The target is a YCII-related domain-containing protein from Alphaproteobacteria, possibly represented here by a single domain. Its sequence is: MYYAILAYHEEGVVESWSKEEDAALMTELLEVNDRLVAEKSLGPAARLGPPQGAVTLRGKGAGLVIDGPFAETKEQLLGFYVVDFPTLDAAVAAARDLRRVNPTAVYEIRPISLYLPGAPLSSGEGG

The site is a largely helical surface, faced by the second and third helices of a 93-residue minibinder with the starting sequence: SKEAERIAKKLAKQVKKAYRKIRKMIKDGKKVKDVKKELKKLQALIIAFYVYSDDIQEFNTLMSMYNAAIFAKIAYAKRRRAAGIDDGGGPNN

Folding the sequences together gives this model.
């Protein structure tokens, strides 16, 4: 069964990290990711840019582009993991490993009802 | 800064060199333990690039090399285990 693990942080927490602190955290998170890859449990994963860079398309017809995320929230979406585990409890156990490394994060674990992997993307998108 | 950009360019070149070295080590039949050690070096170089540069596009290019190297190491380790089980030993059997 596929699950989404959605990572959230309180506003301001990620912005408080120095580059060095972020690099140290990234190193530890990649070690967890590498274990999940070796177990064939990790699919696509990504970290999102800060919410200040988001736009929201909403409204009638073709919609309007509005600056910012779709809602102001206490905890902001930072990234996601697609994982393959036999049960929700196993997916939660994987999220506990991520939380051990990144304890300020909140993880939402949701079953995926439709998974379309698409084509592999090229690294480095054009400007 | 100009100095940070110079360092980042050197690091990116070192990442690409380390990636090519991993591919060659696999082709040459080096121990999985030694391939893993070079893979750790590759990861460290990419993280160092991240510290010195805000170039997200280049960072993701380097991370795609890391991801490819991880999968190559996994496949290589599997092939070596299968060969060792069949032969029960080294290349002089």
């Amino acid at each position: 069964m596929y699950y989404a693990i959605l990572a959230y942080h309180e506003e301001g927490v990620v912005e408080s990290w120095s580059k060095e602190e972020d690099a140290a955290l990234m190193t530890e998170l990649l070690e967890v990711n590498d274990r999940l890859v070796a177990e064939k449990s990790l699919g696509p994963a990504a970290r999102l840019g800060p919410p200040q860079g988001a736009v929201t398309l909403r409204g009638k017809g073709a919609g309007l582009v509005i600056d910012g995320p779709f809602a102001e929230t206490k905890e902001q979406l930072l990234g996601f993991y697609v994982v393959d585990f036999p049960t929700l409890d196993a997916a939660v156990a994987a999220a506990r490993d991520l939380r051990r490394v990144n304890p300020t994060a909140v993880y939402e674990i949701r079953p995926i009802s439709l998974y379309l992997p698409g084509a592999p993307l090229s690294s480095g998108e054009g400007g | 800064s100009k100095e940070a950009e110079r360092i980042a360019k050197k690091l990116a070149k070192q990442v690409k060199k380390a990636y090519r070295k991993i591919r060659k080590m696999i082709k040459d039949g080096k121990k999985v333990k030694d391939v893993k050690k070079e893979l750790k070096k590759l990861q460290a170089l990419i993280i160092a690039f991240y510290v010195y540069s805000d170039d997200i596009q280049e960072f993701n290019t380097l991370m795609s090399m890391y991801n490819a190297a991880i999968f190559a190491k996994i496949a290589y380790a599997k092939r070596r285990r299968a060969a060792g089980i069949d032969d029960g030993g080294g290349p002089n059997n």

On the target, the site runs mainly from Lys19 to Lys40 and mixes nonpolar residues, including Met26, Leu30 and Val37, with the acidic Glu20, Asp22, Glu31 and Asp34. Binding has not been measured; all structures and outcomes described here are computed predictions. Each trial alters the parent sequence, meaning the best binder so far, and is compared with it.

The first trial makes the substitution Gln43Arg in the binder's second helix, where glutamine rests against target Leu30. The variant is predicted to be better able to bind the target and becomes the parent sequence. Arginine retains the contact, lies along target Glu31, and forms salt bridges with both that residue and target Asp34. Its long aliphatic stem and positive tip probably suit a spot where a leucine borders two carboxylates.

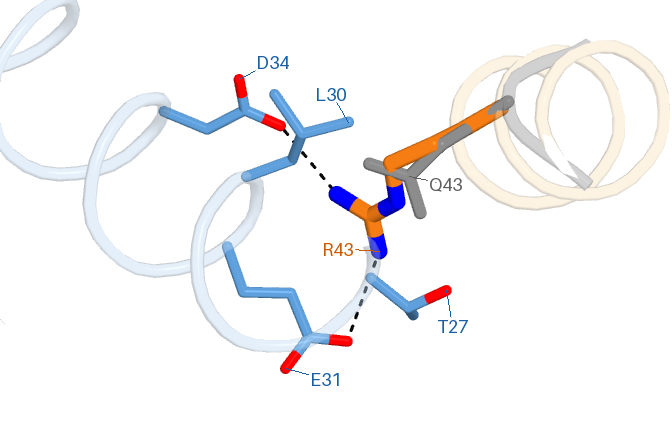
Gln43Arg, with the old side chain in gray, the new one in orange, and target Thr27, Leu30, Glu31 and Asp34 in blue. In every panel, a dashed line is a polar contact in that particular model; the description keeps to bonds found in a majority of the models.

Arg43Val replaces this arginine, which engages target Leu30, Glu31 and Asp34. It yields a binder expected to grip the target less firmly, so arginine stays. Valine only grazes the leucine and, being short and uncharged, cannot pair with either acid, which likely explains the decline.

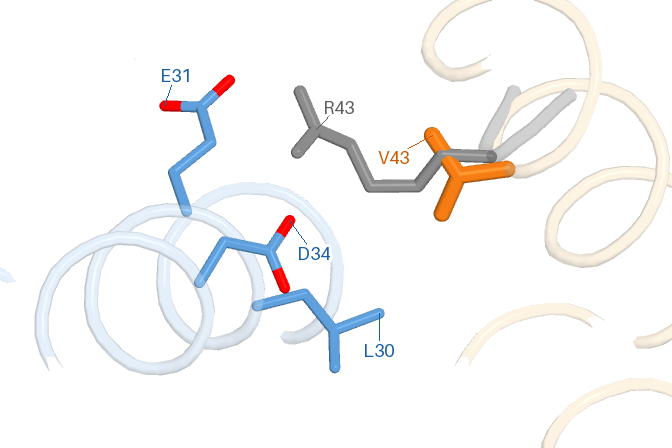
Arg43Val beside target Leu30, Glu31 and Asp34.

Ile70Leu alters a third-helix residue that makes only marginal contact with target Asp34 and Val37 in the parent sequence. According to the model, it likely enhances binding, and it is carried forward. Leucine settles against both target residues. Since the two side chains are isomers, the gain plausibly comes from shape: branching farther from the backbone puts bulk where the target can meet it.

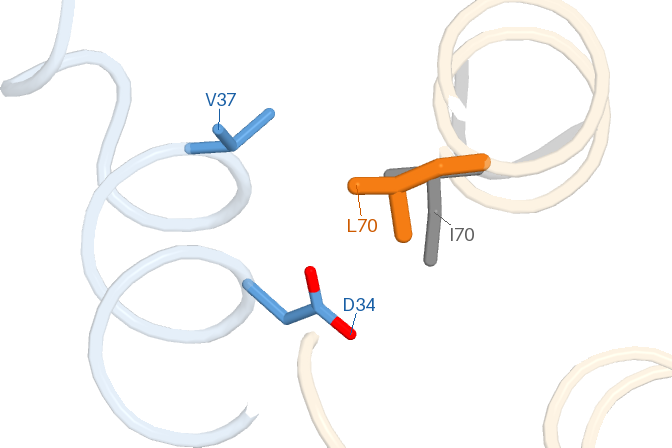
Ile70Leu beside target Asp34 and Val37.

Lys73Glu reverses the charge of a third-helix residue with no persistent target contact. The predicted association is on par with that of the parent sequence, which is retained. Glutamate also finds no partner, suggesting that charge matters little here.

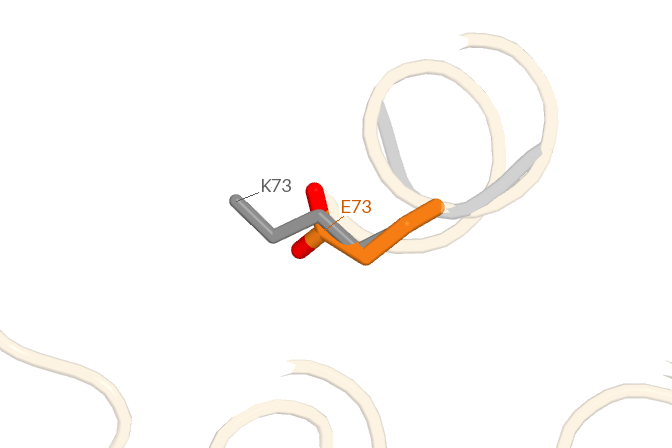
Lys73Glu, with no target residue near enough to draw.

Arg43Val is next tried in the binder containing Leu70, again replacing the side chain that spans target Leu30, Glu31 and Asp34. The substitution is expected to make binding far weaker and is set aside. Both salt bridges vanish and valine scarcely reaches the leucine. Binder Ile47 also loses its packing against target Thr27, as does binder Tyr66 against target Asp34, so the arginine may help seat both helices.

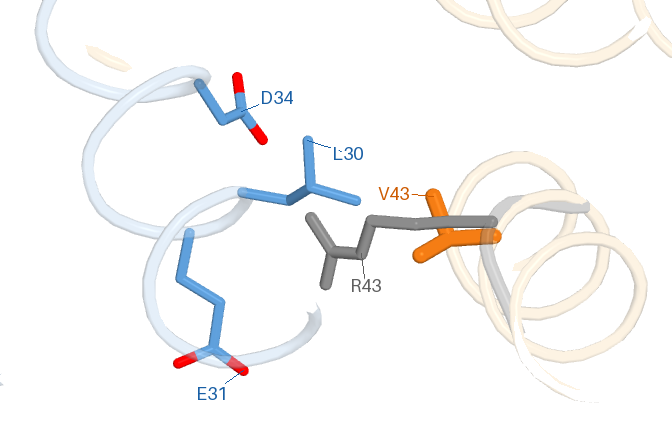
Arg43Val with target Leu30, Glu31 and Asp34.

Tyr50Thr+Thr61Met changes two binder helices at once. Tyr50, in the second, lies against target Asp22 and Met26 and hydrogen-bonds to that aspartate, with a further backbone hydrogen bond to target Lys19; Thr61, in the third, just brushes target Ser123. The computed effect on binding is detrimental, and neither substitution is kept. Thr50 makes only glancing contact with target Lys19 and Met26, and Met61 has no stable partner. Loss of the tyrosine's ring and hydrogen bonds is a plausible cause, although the trial does not separate the two changes.

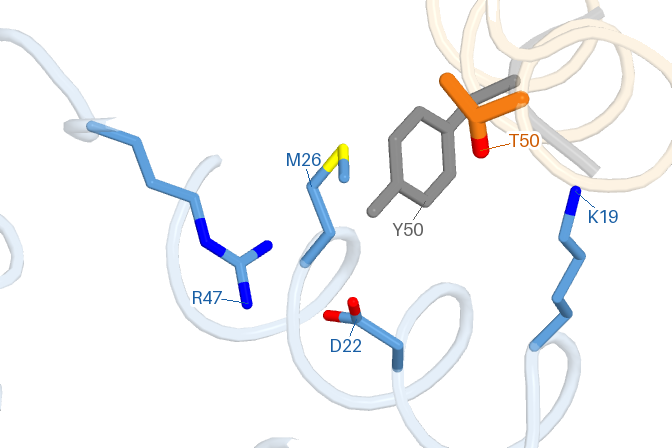
Tyr50Thr with target Lys19, Asp22, Met26 and Arg47.

Ile47Met replaces a second-helix residue nestled against target Ala23, Met26 and Thr27. The variant is predicted to be better able to bind and becomes the parent sequence. Methionine keeps the first two contacts but not the third, while binder Val51 now meets target Glu20. A flexible, unbranched side chain may let the helix settle more comfortably on this surface.

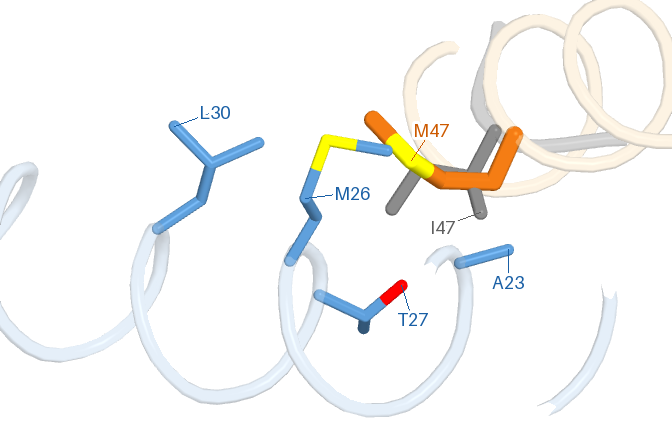
Ile47Met among target Ala23, Met26, Thr27 and Leu30.

Phe71Asn+Lys78Glu alters the binder's third helix, where Phe71 leans on target Val37 and Lys78 sits near the similarly charged target Lys40. The pair yields a binder modelled to grip the target more firmly, and both substitutions are carried forward. Asn71 hardly reaches the valine, whereas Glu78 forms a salt bridge with the target lysine. Turning repulsion into attraction could outweigh the lost packing, but neither substitution is tested alone.

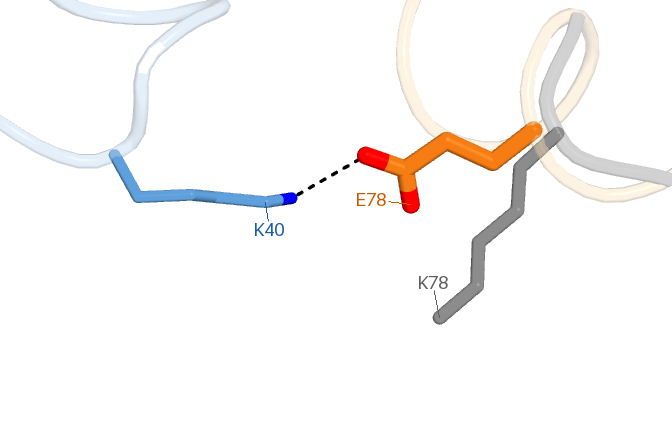
Lys78Glu beside target Lys40.

Asn67Ser shortens a third-helix residue that has no lasting contact with the target. The model suggests no effect on binding, and asparagine stays. Serine is equally unengaged, so there is probably little to gain or lose.

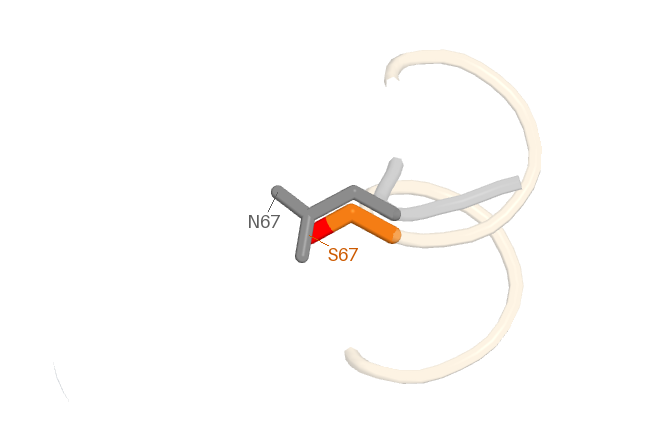
Asn67Ser, with no target residue close enough to show.

Lys41Tyr replaces a second-helix lysine that lacks a regular target partner. The computed association is about level with that of the parent sequence, which stands. The aromatic ring likewise finds no steady hold on the target.

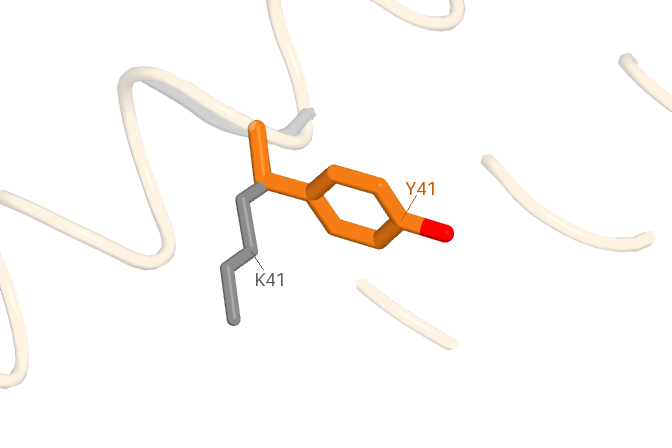
Lys41Tyr, with no target residue within drawing range.

Val51Arg changes the second-helix valine that touches target Glu20. It is expected to make binding weaker and is not kept. Arginine does form a salt bridge with that glutamate. It also contacts target Ala23, as binder Tyr50 now does, while binder Met47 loses its contact with this alanine. The bulky side chain may disturb neighboring packing at a cost that the new charge pair cannot repay.

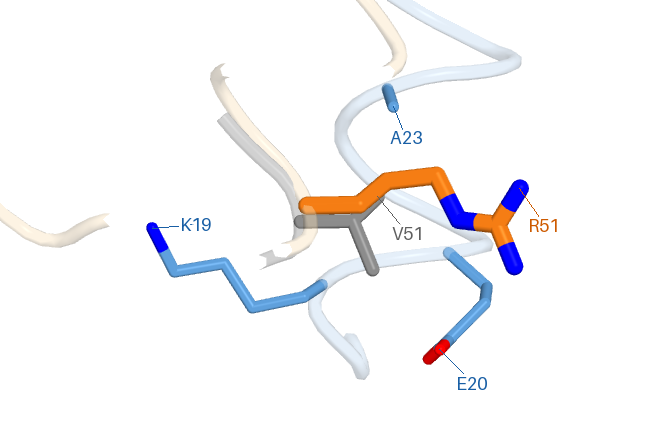
Val51Arg with target Lys19, Glu20 and Ala23.

Met63Phe replaces a third-helix methionine lying against target Leu30. The predicted effect on binding is detrimental, so methionine remains. Phenylalanine still touches the leucine, but binder Phe59 loses its packing against target Met26. The rigid ring perhaps fits only at its neighbor's expense.

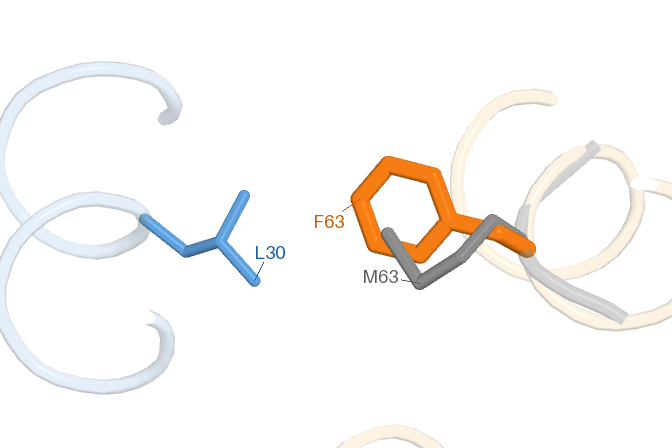
Met63Phe beside target Leu30.

Lys16Arg falls in the binder's first helix, where the lysine has no consistent target contact. The variant is predicted to be about as able to bind as the parent sequence and is not adopted. Arginine preserves the charge and adds no stable contact, which presumably accounts for the result.

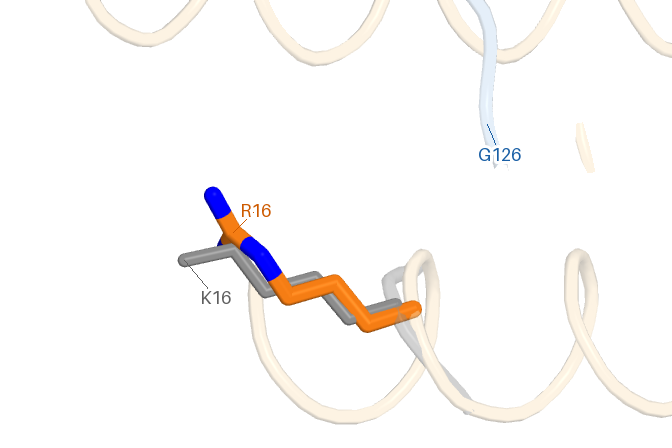
Lys16Arg with target Gly126.

Met65Tyr changes a third-helix residue that touches Gly126, near the target's C-terminus. It yields a binder expected to grip about as firmly, and the parent sequence is retained. Tyrosine keeps no regular target contact, implying that the contact with glycine contributes little.

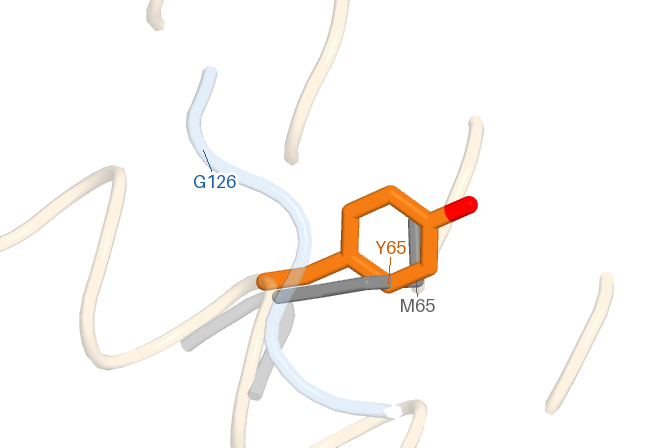
Met65Tyr with target Gly126.

Met65Ser puts a small polar residue in place of the same methionine next to target Gly126. By the model's account it likely has no effect on binding, and it is not kept. Serine also gives up the contact, and tolerance of both large and small replacements suggests a peripheral position.

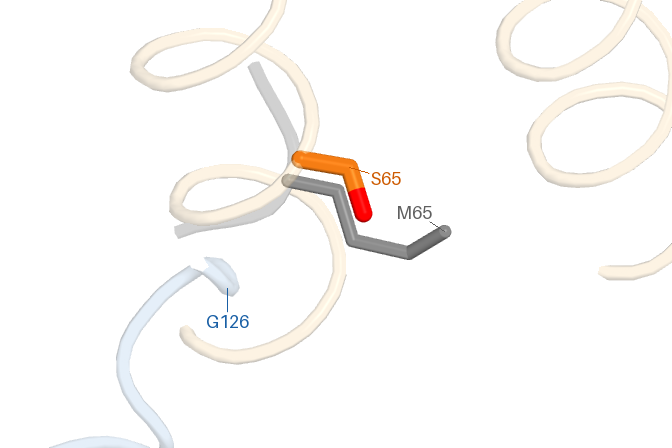
Met65Ser with target Gly126.

Ile74Leu alters the third-helix residue covering target Val37 and Ala38. The predicted association is on par with that of the parent sequence, so isoleucine stays. Leucine covers the same pair; branching apparently matters less here than at binder position 70.

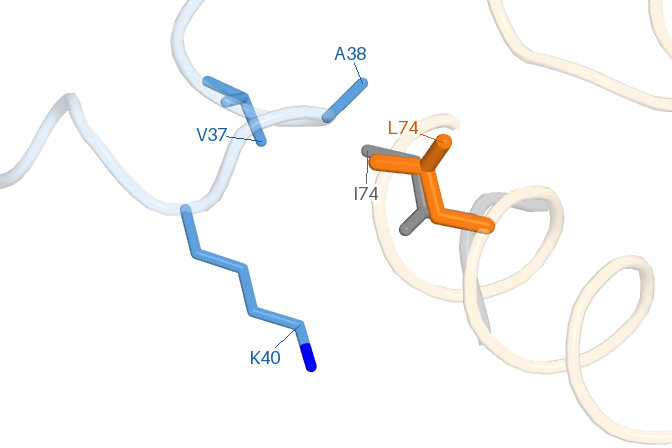
Ile74Leu with target Val37, Ala38 and Lys40.

Ser64Ala removes a hydroxyl from a third-helix residue without a sustained target contact. Binding is expected to be essentially no different, and serine is retained. Alanine makes no such contact either, consistent with a position outside the interface.

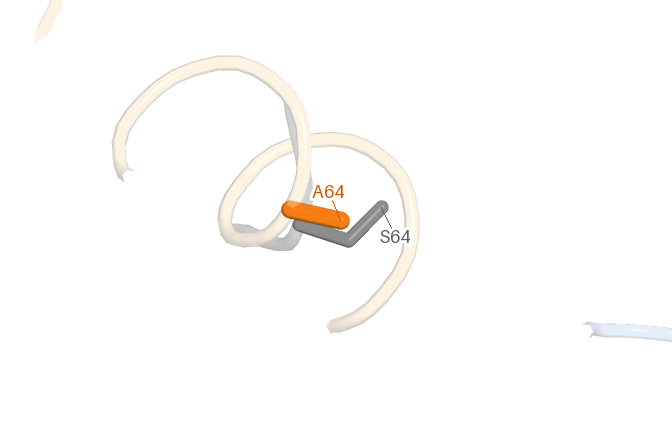
Ser64Ala, with no target residue near enough to appear.

The best design overall carries Gln43Arg+Ile47Met+Ile70Leu+Phe71Asn+Lys78Glu. It is predicted to bind far better than the starting sequence, and its interface is modelled with confidence. Its sequence is: SKEAERIAKKLAKQVKKAYRKIRKMIKDGKKVKDVKKELKKLRALIMAFYVYSDDIQEFNTLMSMYNAALNAKIAYAERRRAAGIDDGGGPNN

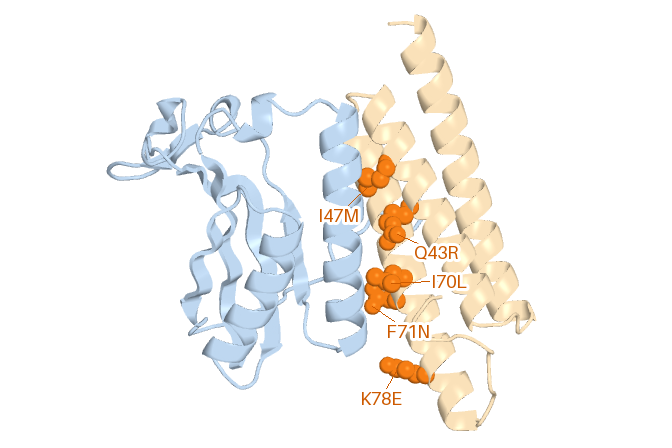
The whole final complex, with the target in pale blue, the binder in pale orange, and side chains that differ from the start as orange spheres.

Against this target, the predictions favor a binder that covers the nonpolar patches and complements the charges beside them. Binder position 43 is best served by a long, positive arginine that crosses target Leu30 and pairs with target Glu31 and Asp34. Glutamate at 78, opposite target Lys40, is favored in combination with asparagine at 71. Hydrophobic shape also counts: flexible methionines at 47 and 63 suit the target's Ala23, Met26 and Leu30, leucine at 70 fits against target Asp34 and Val37, and either leucine or isoleucine serves at 74. Binder Tyr50 appears worth keeping for its packing and hydrogen bonds, although it is replaced only as part of a pair. Binder Asp54, Phe59 and Tyr66 meet target Lys19, Met26 and Asp34, respectively, but are never varied.

The predictions disfavor a short, uncharged valine at binder position 43, as well as arginine at 51 and phenylalanine at 63, where added bulk seems to disturb neighboring contacts. The substitutions tried at positions with little or no target contact (16, 41, 64, 65, 67 and 73) leave predicted binding about the same.